Engineer: The target is the DUF4157 domain-containing protein from Microvirgula, with this sequence: MSRPIDCRIIENALLARLAARVLGGRAAAMVIGRRLLLWGVPAQAFLDDVRWRRHEACHVLQYHRYGLAGFLLRYAWQTLRHGYRHNALEVEARAASDQPGFDERVHFHP

The starting minibinder is: SLDNLPPEEAKKVLLGALKAGLKIIKKQGPDAPNGLPAFIRIASGLEVIYGDKMTKEEKEEFEKLIKENEELIEKYEKEKKQ

Predicted complex (target, then binder):
Amino acid sequence: MSRPIDCRIIENALLARLAARVLGGRAAAMVIGRRLLLWGVPAQAFLDDVRWRRHEACHVLQYHRYGLAGFLLRYAWQTLRHGYRHNALEVEARAASDQPGFDERVHFHP
Amino acid sequence: SLDNLPPEEAKKVLLGALKAGLKIIKKQGPDAPNGLPAFIRIASGLEVIYGDKMTKEEKEEFEKLIKENEELIEKYEKEKKQ
Repeated sequence: MSRPIDCRIIENALLARLAARVLGGRAAAMVIGRRLLLWGVPAQAFLDDVRWRRHEACHVLQYHRYGLAGFLLRYAWQTLRHGYRHNALEVEARAASDQPGFDERVHFHP
Repeated sequence: SLDNLPPEEAKKVLLGALKAGLKIIKKQGPDAPNGLPAFIRIASGLEVIYGDKMTKEEKEEFEKLIKENEELIEKYEKEKKQ
């Protein structure tokens, strides 16, 4: 099936604000299942950034693949064992950012 | 597979992972930033998915863990400015 997975953008998410503080950035996005929690930019700024869309689309697909709890447990284990940068789920998402057309796998909308 | 866990079991495992994760973050000292993104993502998932399904006791524990995390972030931010 070539139809993209829908992912709803939730602006001004308080938990995404905490992520932005931890990572030293003004803006953050966190995918939870088919929801994108966004802080620090309007939804249109995210939508205009194709590499950022590809990155988060990868996480949507990972949630689809592993289930909600499965993804979160894997994410936690990988981060605690290997650190944030070498977390295998984040490595995959960074690779997806460079893959033309990967953004078409997920439709992000407010 | 993990996608077959009953919802109650998954909720409890994720709460345990939050608690264990915060404990590990506290032990890491200067490496604490490596664990904080995982903590925040798990906490976000718990609230979004299970927030209305926690017992009063689970909710109290969850909120305590969030407060401890916020205090750790503030501590780390003060140390970065020095």

Analyst: All structures here, and all judgments of whether a mutation strengthens, weakens or preserves binding, are computed rather than measured.

Engineer: I'm thinking about P33→Q with P37→A, both in the binder's second helix. Worth it?

Analyst: Probably, yes. A gain in binding is predicted, and both mutations carry forward. P33 has no steady contact, whereas Q33 rests against target V22 and hydrogen-bonds to its backbone. A37 gives up most of proline's packing with target V22, L23 and Y84. The new hydrogen bond may help, as may removing prolines from a helix, but neither mutation can be credited alone.

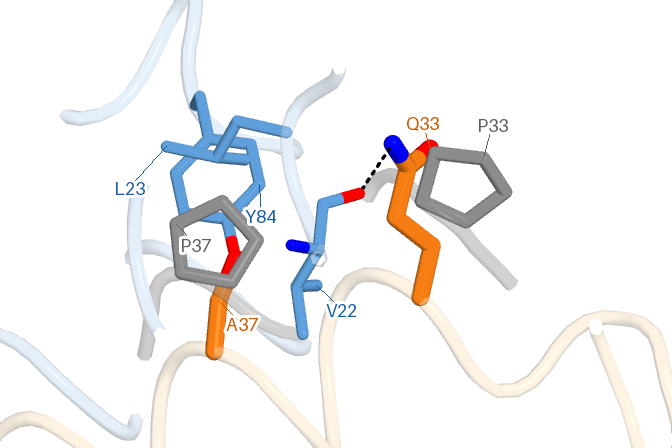
P33→Q and P37→A near target V22, L23 and Y84, with old side chains gray, new ones orange and target residues blue. Only one of the repeated predictions is pictured each time, with dashes for its possible hydrogen bonds; a bond that most other predictions lack is treated as absent in the text.

Engineer: Is the Q33→I candidate a poorer binder than the best design so far?

Analyst: Yes, a far poorer one in the prediction. Isoleucine still touches target V22, but its side chain cannot hydrogen-bond to the backbone. That suggests the polar end of glutamine matters here, and Q33 stays.

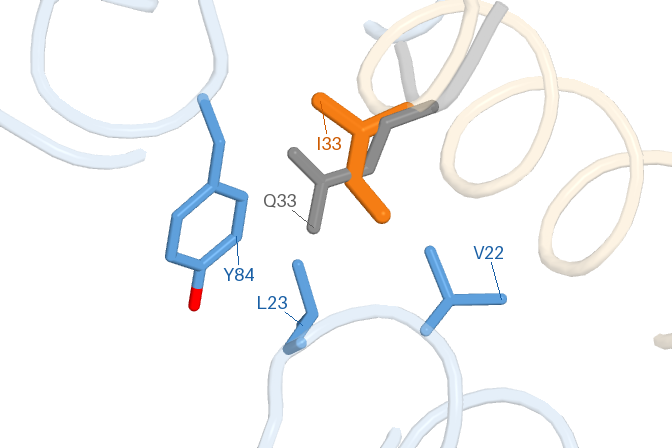
Q33→I beside target V22, L23 and Y84.

Engineer: Which better describes the E47→Q candidate, a stronger binder or a weaker one?

Analyst: Neither; it is expected to bind about equally. Both side chains lie against target L15 from the second helix, so the negative charge seems unimportant to that contact. The binder keeps E47.

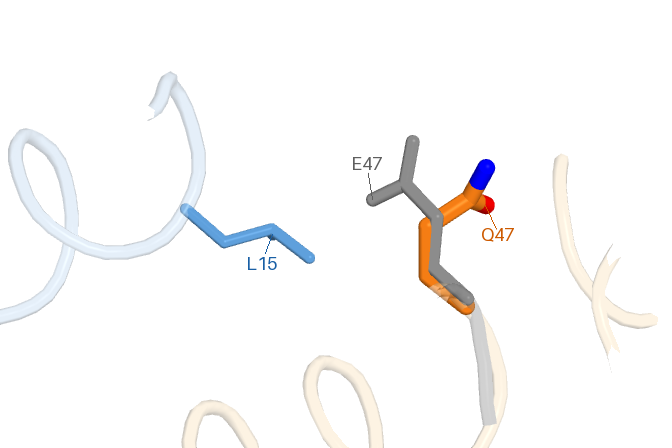
E47→Q beside target L15.

Engineer: Is binding gained or reduced with Q28→H, in the first helix?

Analyst: Reduced, by the prediction, so Q28 stays. Glutamine only grazes target L80, and histidine holds no steady contact. Elsewhere, binder V13 gains packing with target L73 and binder R41 gains a salt bridge to target E90, so the contacts don't readily explain the decline.

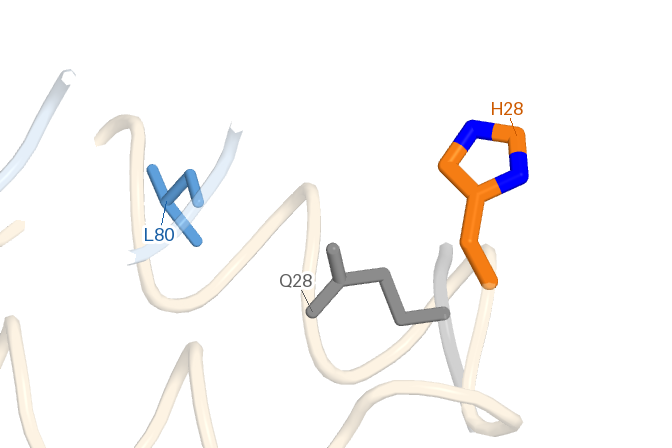
Q28→H near target L80.

Engineer: What about R41→Q together with I42→V, midway along the second helix? Worth making?

Analyst: Probably not; binding is predicted to fall. R41 lies against target M30, L72 and Y75 and hydrogen-bonds to Y75. Glutamine loses that bond and the L72 contact, though it bonds to target Y63 and the V31 backbone instead. At 42, the shorter valine loosens the packing with target A76. Lost nonpolar contact may outweigh the new bonds, but the two effects can't be separated. Neither mutation is kept.

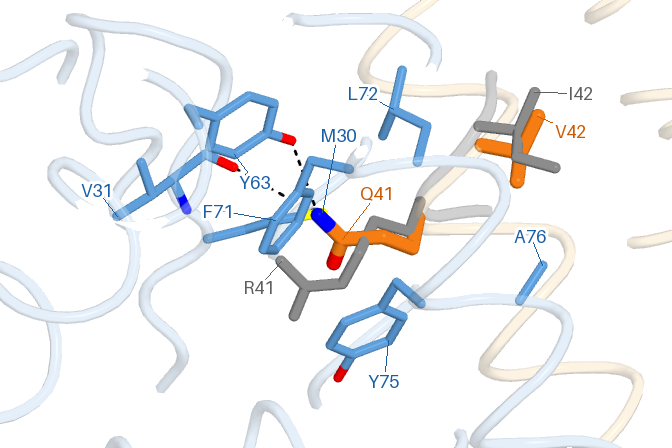
R41→Q and I42→V among target M30, V31, Y63, L72, Y75 and A76.

Engineer: Does G45→Y in the second helix, with I66→V in the third, make a poorer binder?

Analyst: No, a better one is predicted, and it becomes the best design so far. Glycine has no side chain and scarcely reaches target I32 and L72. Tyrosine meets both, adds target L68 and A69, and hydrogen-bonds to the A69 backbone. Binder V66 also sits more firmly against target L15 than isoleucine does, while binder D3 and R41 gain hydrogen bonds to the target's backbone. Filling the nonpolar space beside position 45 is a plausible cause, though the gain belongs to the pair.

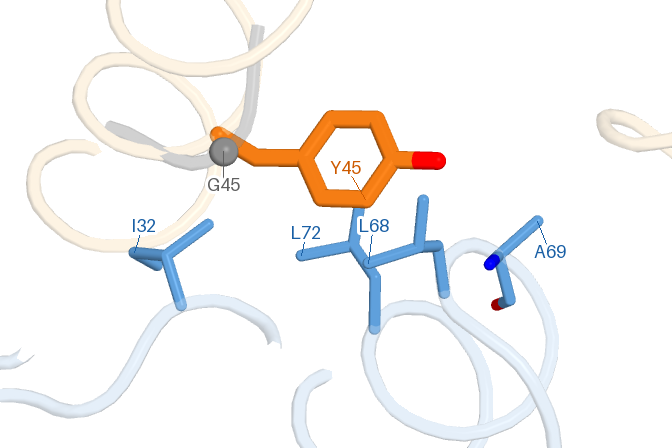
G45→Y among target I32, L68, A69 and L72.

Engineer: With I40→Q and V66→Y, is the candidate stronger or weaker than that design?

Analyst: Much weaker, as computed, and it is dropped. It has no reliable bound pose, so only the old contacts offer clues. Binder I40 sits among target L18, A19, V22 and M30, and binder V66 meets target L15. A polar amide probably suits that greasy patch poorly, and tyrosine may be too large at 66. Either could be responsible.

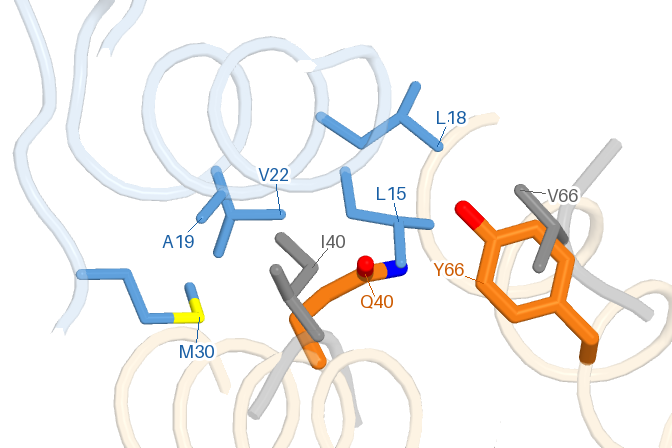
I40→Q and V66→Y with target L15, L18, A19, V22 and M30.

Engineer: Is binding gained or reduced with L2→A and V48→L?

Analyst: Sharply reduced in the prediction, with no trustworthy placement on the target. Binder L2, in the opening loop, touches target A69. V48, in the second helix, fits against I32, R35 and L37 on the target's strands and has a backbone hydrogen bond to R35. Alanine could lose a contact and leucine could crowd the strands, but this pair can't tell those apart. Both are left behind.

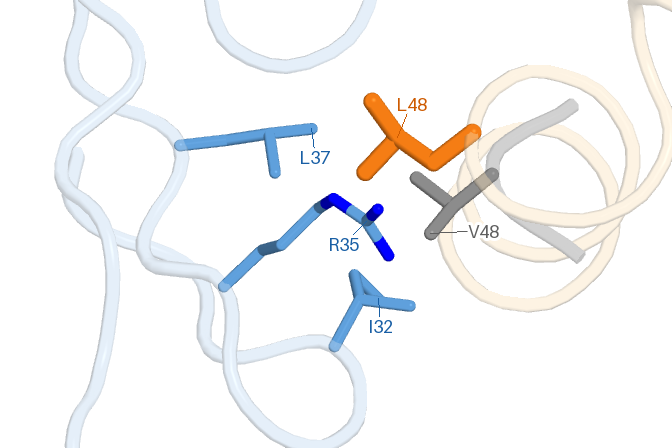
V48→L beside target I32, R35 and L37.

Engineer: I'm considering A43→L in the second helix. Is that worthwhile?

Analyst: Probably not; binding is predicted to fall steeply. Alanine sits against target L15, while leucine, despite its size, only brushes it. Binder D3 and Y45 also lose their hydrogen bonds to the target's A69 backbone, and binder I49 loses target I32. The extra bulk may shift how the helix is seated, and A43 stays.

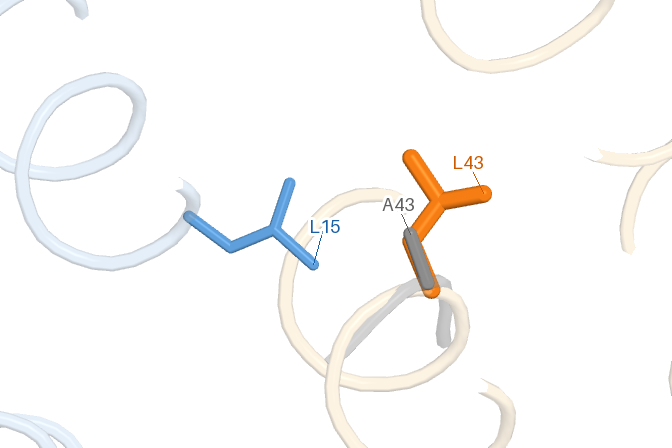
A43→L beside target L15.

Engineer: Is the N69→F candidate, mutated in the third helix, a poorer binder?

Analyst: Yes, it is predicted to be much poorer, so N69 stays. Asparagine hardly reaches target L18, whereas phenylalanine lies against both L18 and V22. Binder L2 does lose target A69, but the contacts don't account for so large a drop. More local packing is no guarantee of a better design.

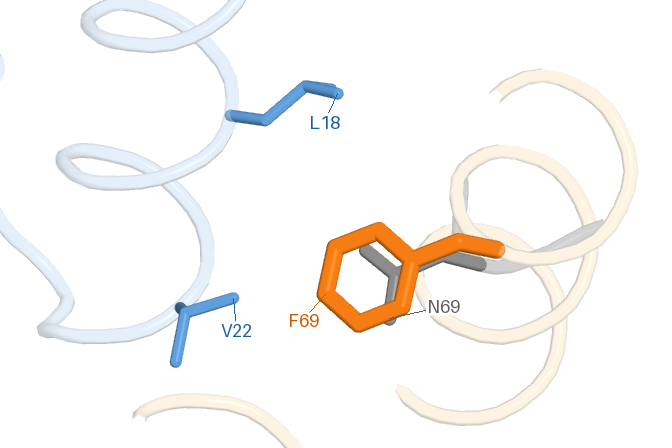
N69→F near target L18 and V22.

Engineer: Which describes V48→L on its own, stronger or weaker?

Analyst: Far weaker by the prediction, again without a dependable pose. So this mutation is damaging even with binder L2 intact. Leucine is just one carbon larger than valine, but branches farther out, and the site against target I32, R35 and L37 seems not to accommodate that shape. V48 stays.

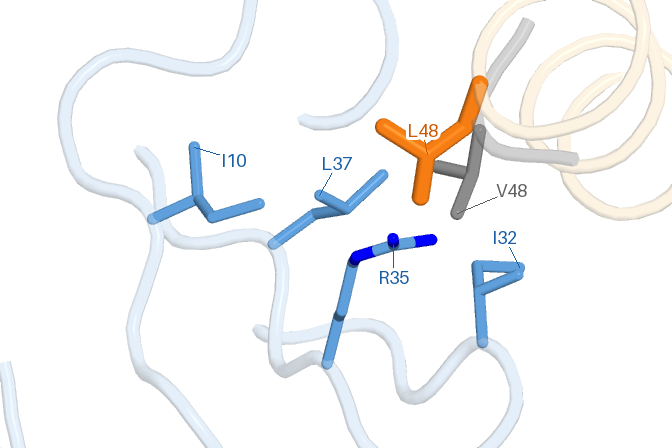
V48→L with target I10, I32, R35 and L37.

Engineer: Do N34→L and I40→V, both in the second helix, gain or reduce binding?

Analyst: They greatly reduce predicted binding and leave the pose uncertain, so neither is kept. Binder N34 touches target T79 and G83 and hydrogen-bonds to the Y84 backbone, which a leucine side chain cannot do. Valine at 40 would offer less bulk to target L18, A19, V22 and M30. Either loss, or both, may explain the result.

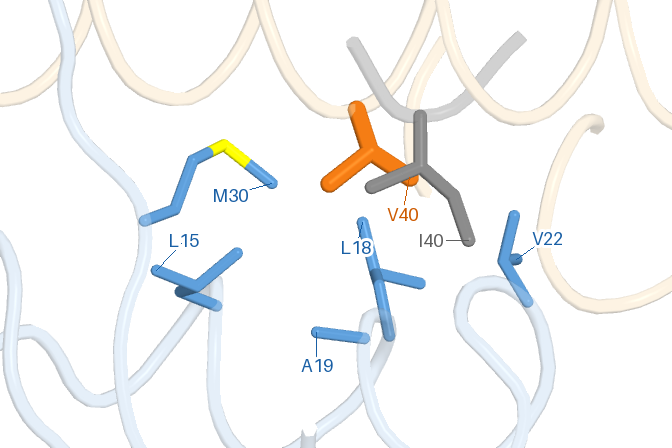
I40→V among target L15, L18, A19, V22 and M30.

Engineer: Would R41→V with E47→Y be worth it?

Analyst: Probably not; a large loss of binding is predicted, with no convincing bound arrangement. Valine lacks arginine's reach toward target M30 and Y75, and its side chain cannot bond to the target's V31 backbone. Tyrosine puts a large ring beside target L15. Position 47 tolerates glutamine, but that says little about a ring, so the blame stays unassigned. R41 and E47 remain.

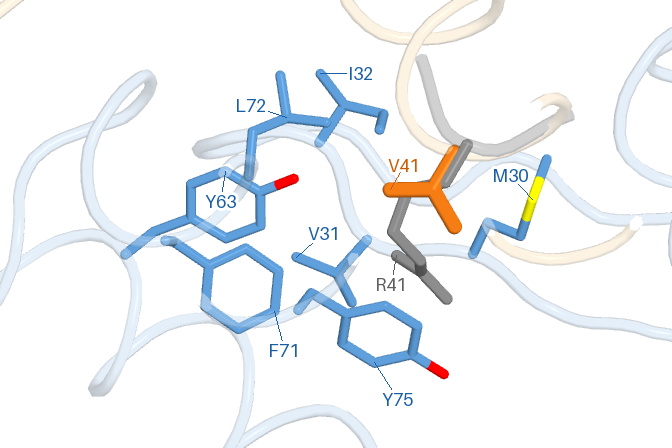
R41→V among target M30, V31, I32 and Y75.

Engineer: Is the A38→V candidate a poorer binder than the best design so far?

Analyst: No, it is predicted to bind better, and V38 carries forward. In the preceding design, this second-helix alanine has no steady contact. Valine reaches A76, T79 and L80 on a target helix. As the only mutation, it earns the credit, probably because its two extra methyl groups fill a gap against a largely nonpolar surface.

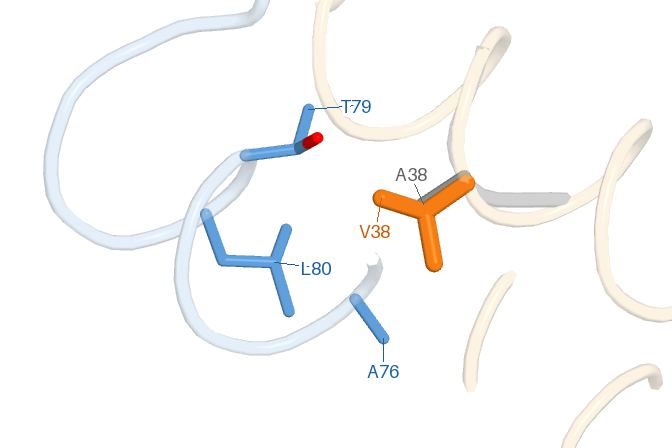
A38→V beside target A76, T79 and L80.

Engineer: And A37→L next door: a stronger binder or a weaker one?

Analyst: A stronger one, as modelled, and it becomes the best design so far. Alanine only skims target V22, while leucine lies against V22, L23 and Y84. Those are the starting proline's partners, so leucine plausibly restores that packing with a backbone better suited to a helix. The gain comes even though binder I40 loses target V22 and binder Y45 loses its hydrogen bond to target A69.

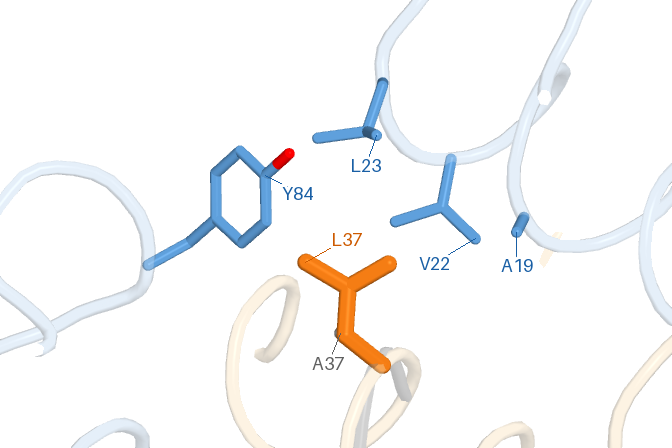
A37→L among target A19, V22, L23 and Y84.

Engineer: Is binding gained or reduced with L36→F?

Analyst: Neither; it is predicted to be essentially unchanged. Leucine and phenylalanine both meet target V22 from the second helix, and the ring finds no further partner. Binder Y45 picks up target I32 without evident benefit. L36 stays.

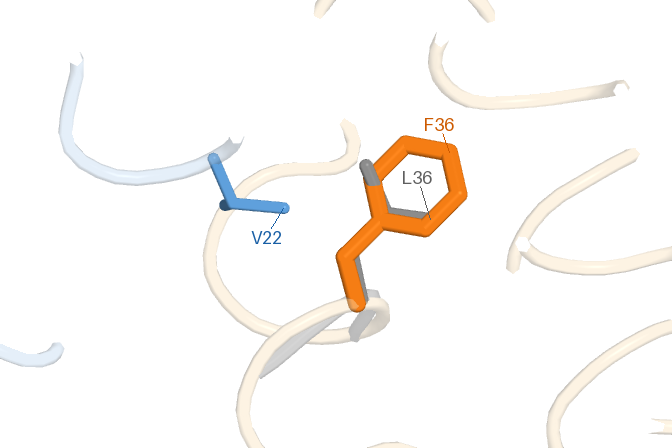
L36→F beside target V22.

Engineer: I'm thinking about F62→L in the third helix. Worth it?

Analyst: Not for binding; no real change is expected. Phenylalanine makes only glancing contact with target L15, and leucine has no lasting contact, so there seems little to lose. The binder keeps F62.

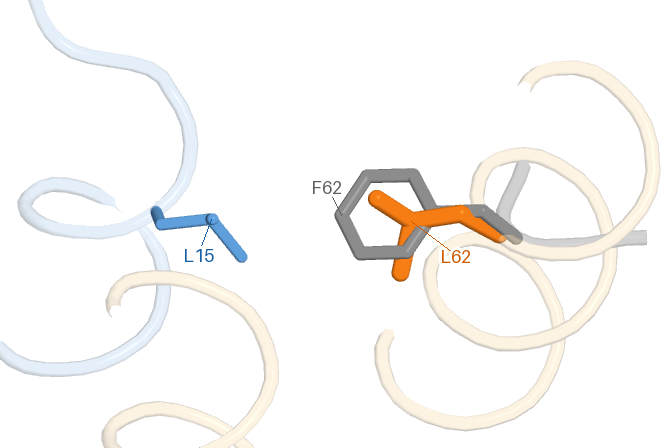
F62→L near target L15.

Engineer: Which design comes out best overall?

Analyst: The one carrying P33→Q, P37→L, A38→V, G45→Y and I66→V relative to the start. It is predicted to bind far better than the starting design, and its interface is modelled with confidence. Its sequence is: SLDNLPPEEAKKVLLGALKAGLKIIKKQGPDAQNGLLVFIRIASYLEVIYGDKMTKEEKEEFEKLVKENEELIEKYEKEKKQ

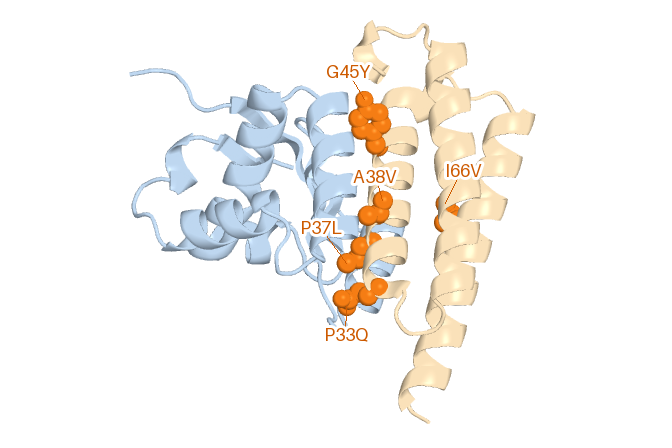
The whole final complex, with the target pale blue, the binder pale orange and side chains that differ from the start as orange spheres.

Engineer: So what does this target want from a binder?

Analyst: The predictions favor a second helix that lays closely fitted nonpolar side chains across the target's helices and strands. That means leucine at binder position 37 for target V22, L23 and Y84, valine at 38 for target A76, T79 and L80, and a compact valine at 48 against the strands. Paired mutations also support isoleucine at 40 and tyrosine at 45, the latter facing target L68 and L72. The third helix adds V66 against target L15, and salt bridges from E70 and E77 to target R17 and R21.

They also favor polar side chains that reach the target's backbone: most clearly binder Q33 to target V22, and less certainly N34 to Y84 and R41 to V31. Binder positions 36, 47 and 62 tolerate the modest swaps considered, without benefit. The predictions argue against isoleucine at 33, histidine at 28, leucine at 43 or 48, and phenylalanine at 69. Added bulk appears to pay where a small residue faces an unfilled nonpolar patch, and to cost where the fit is already snug.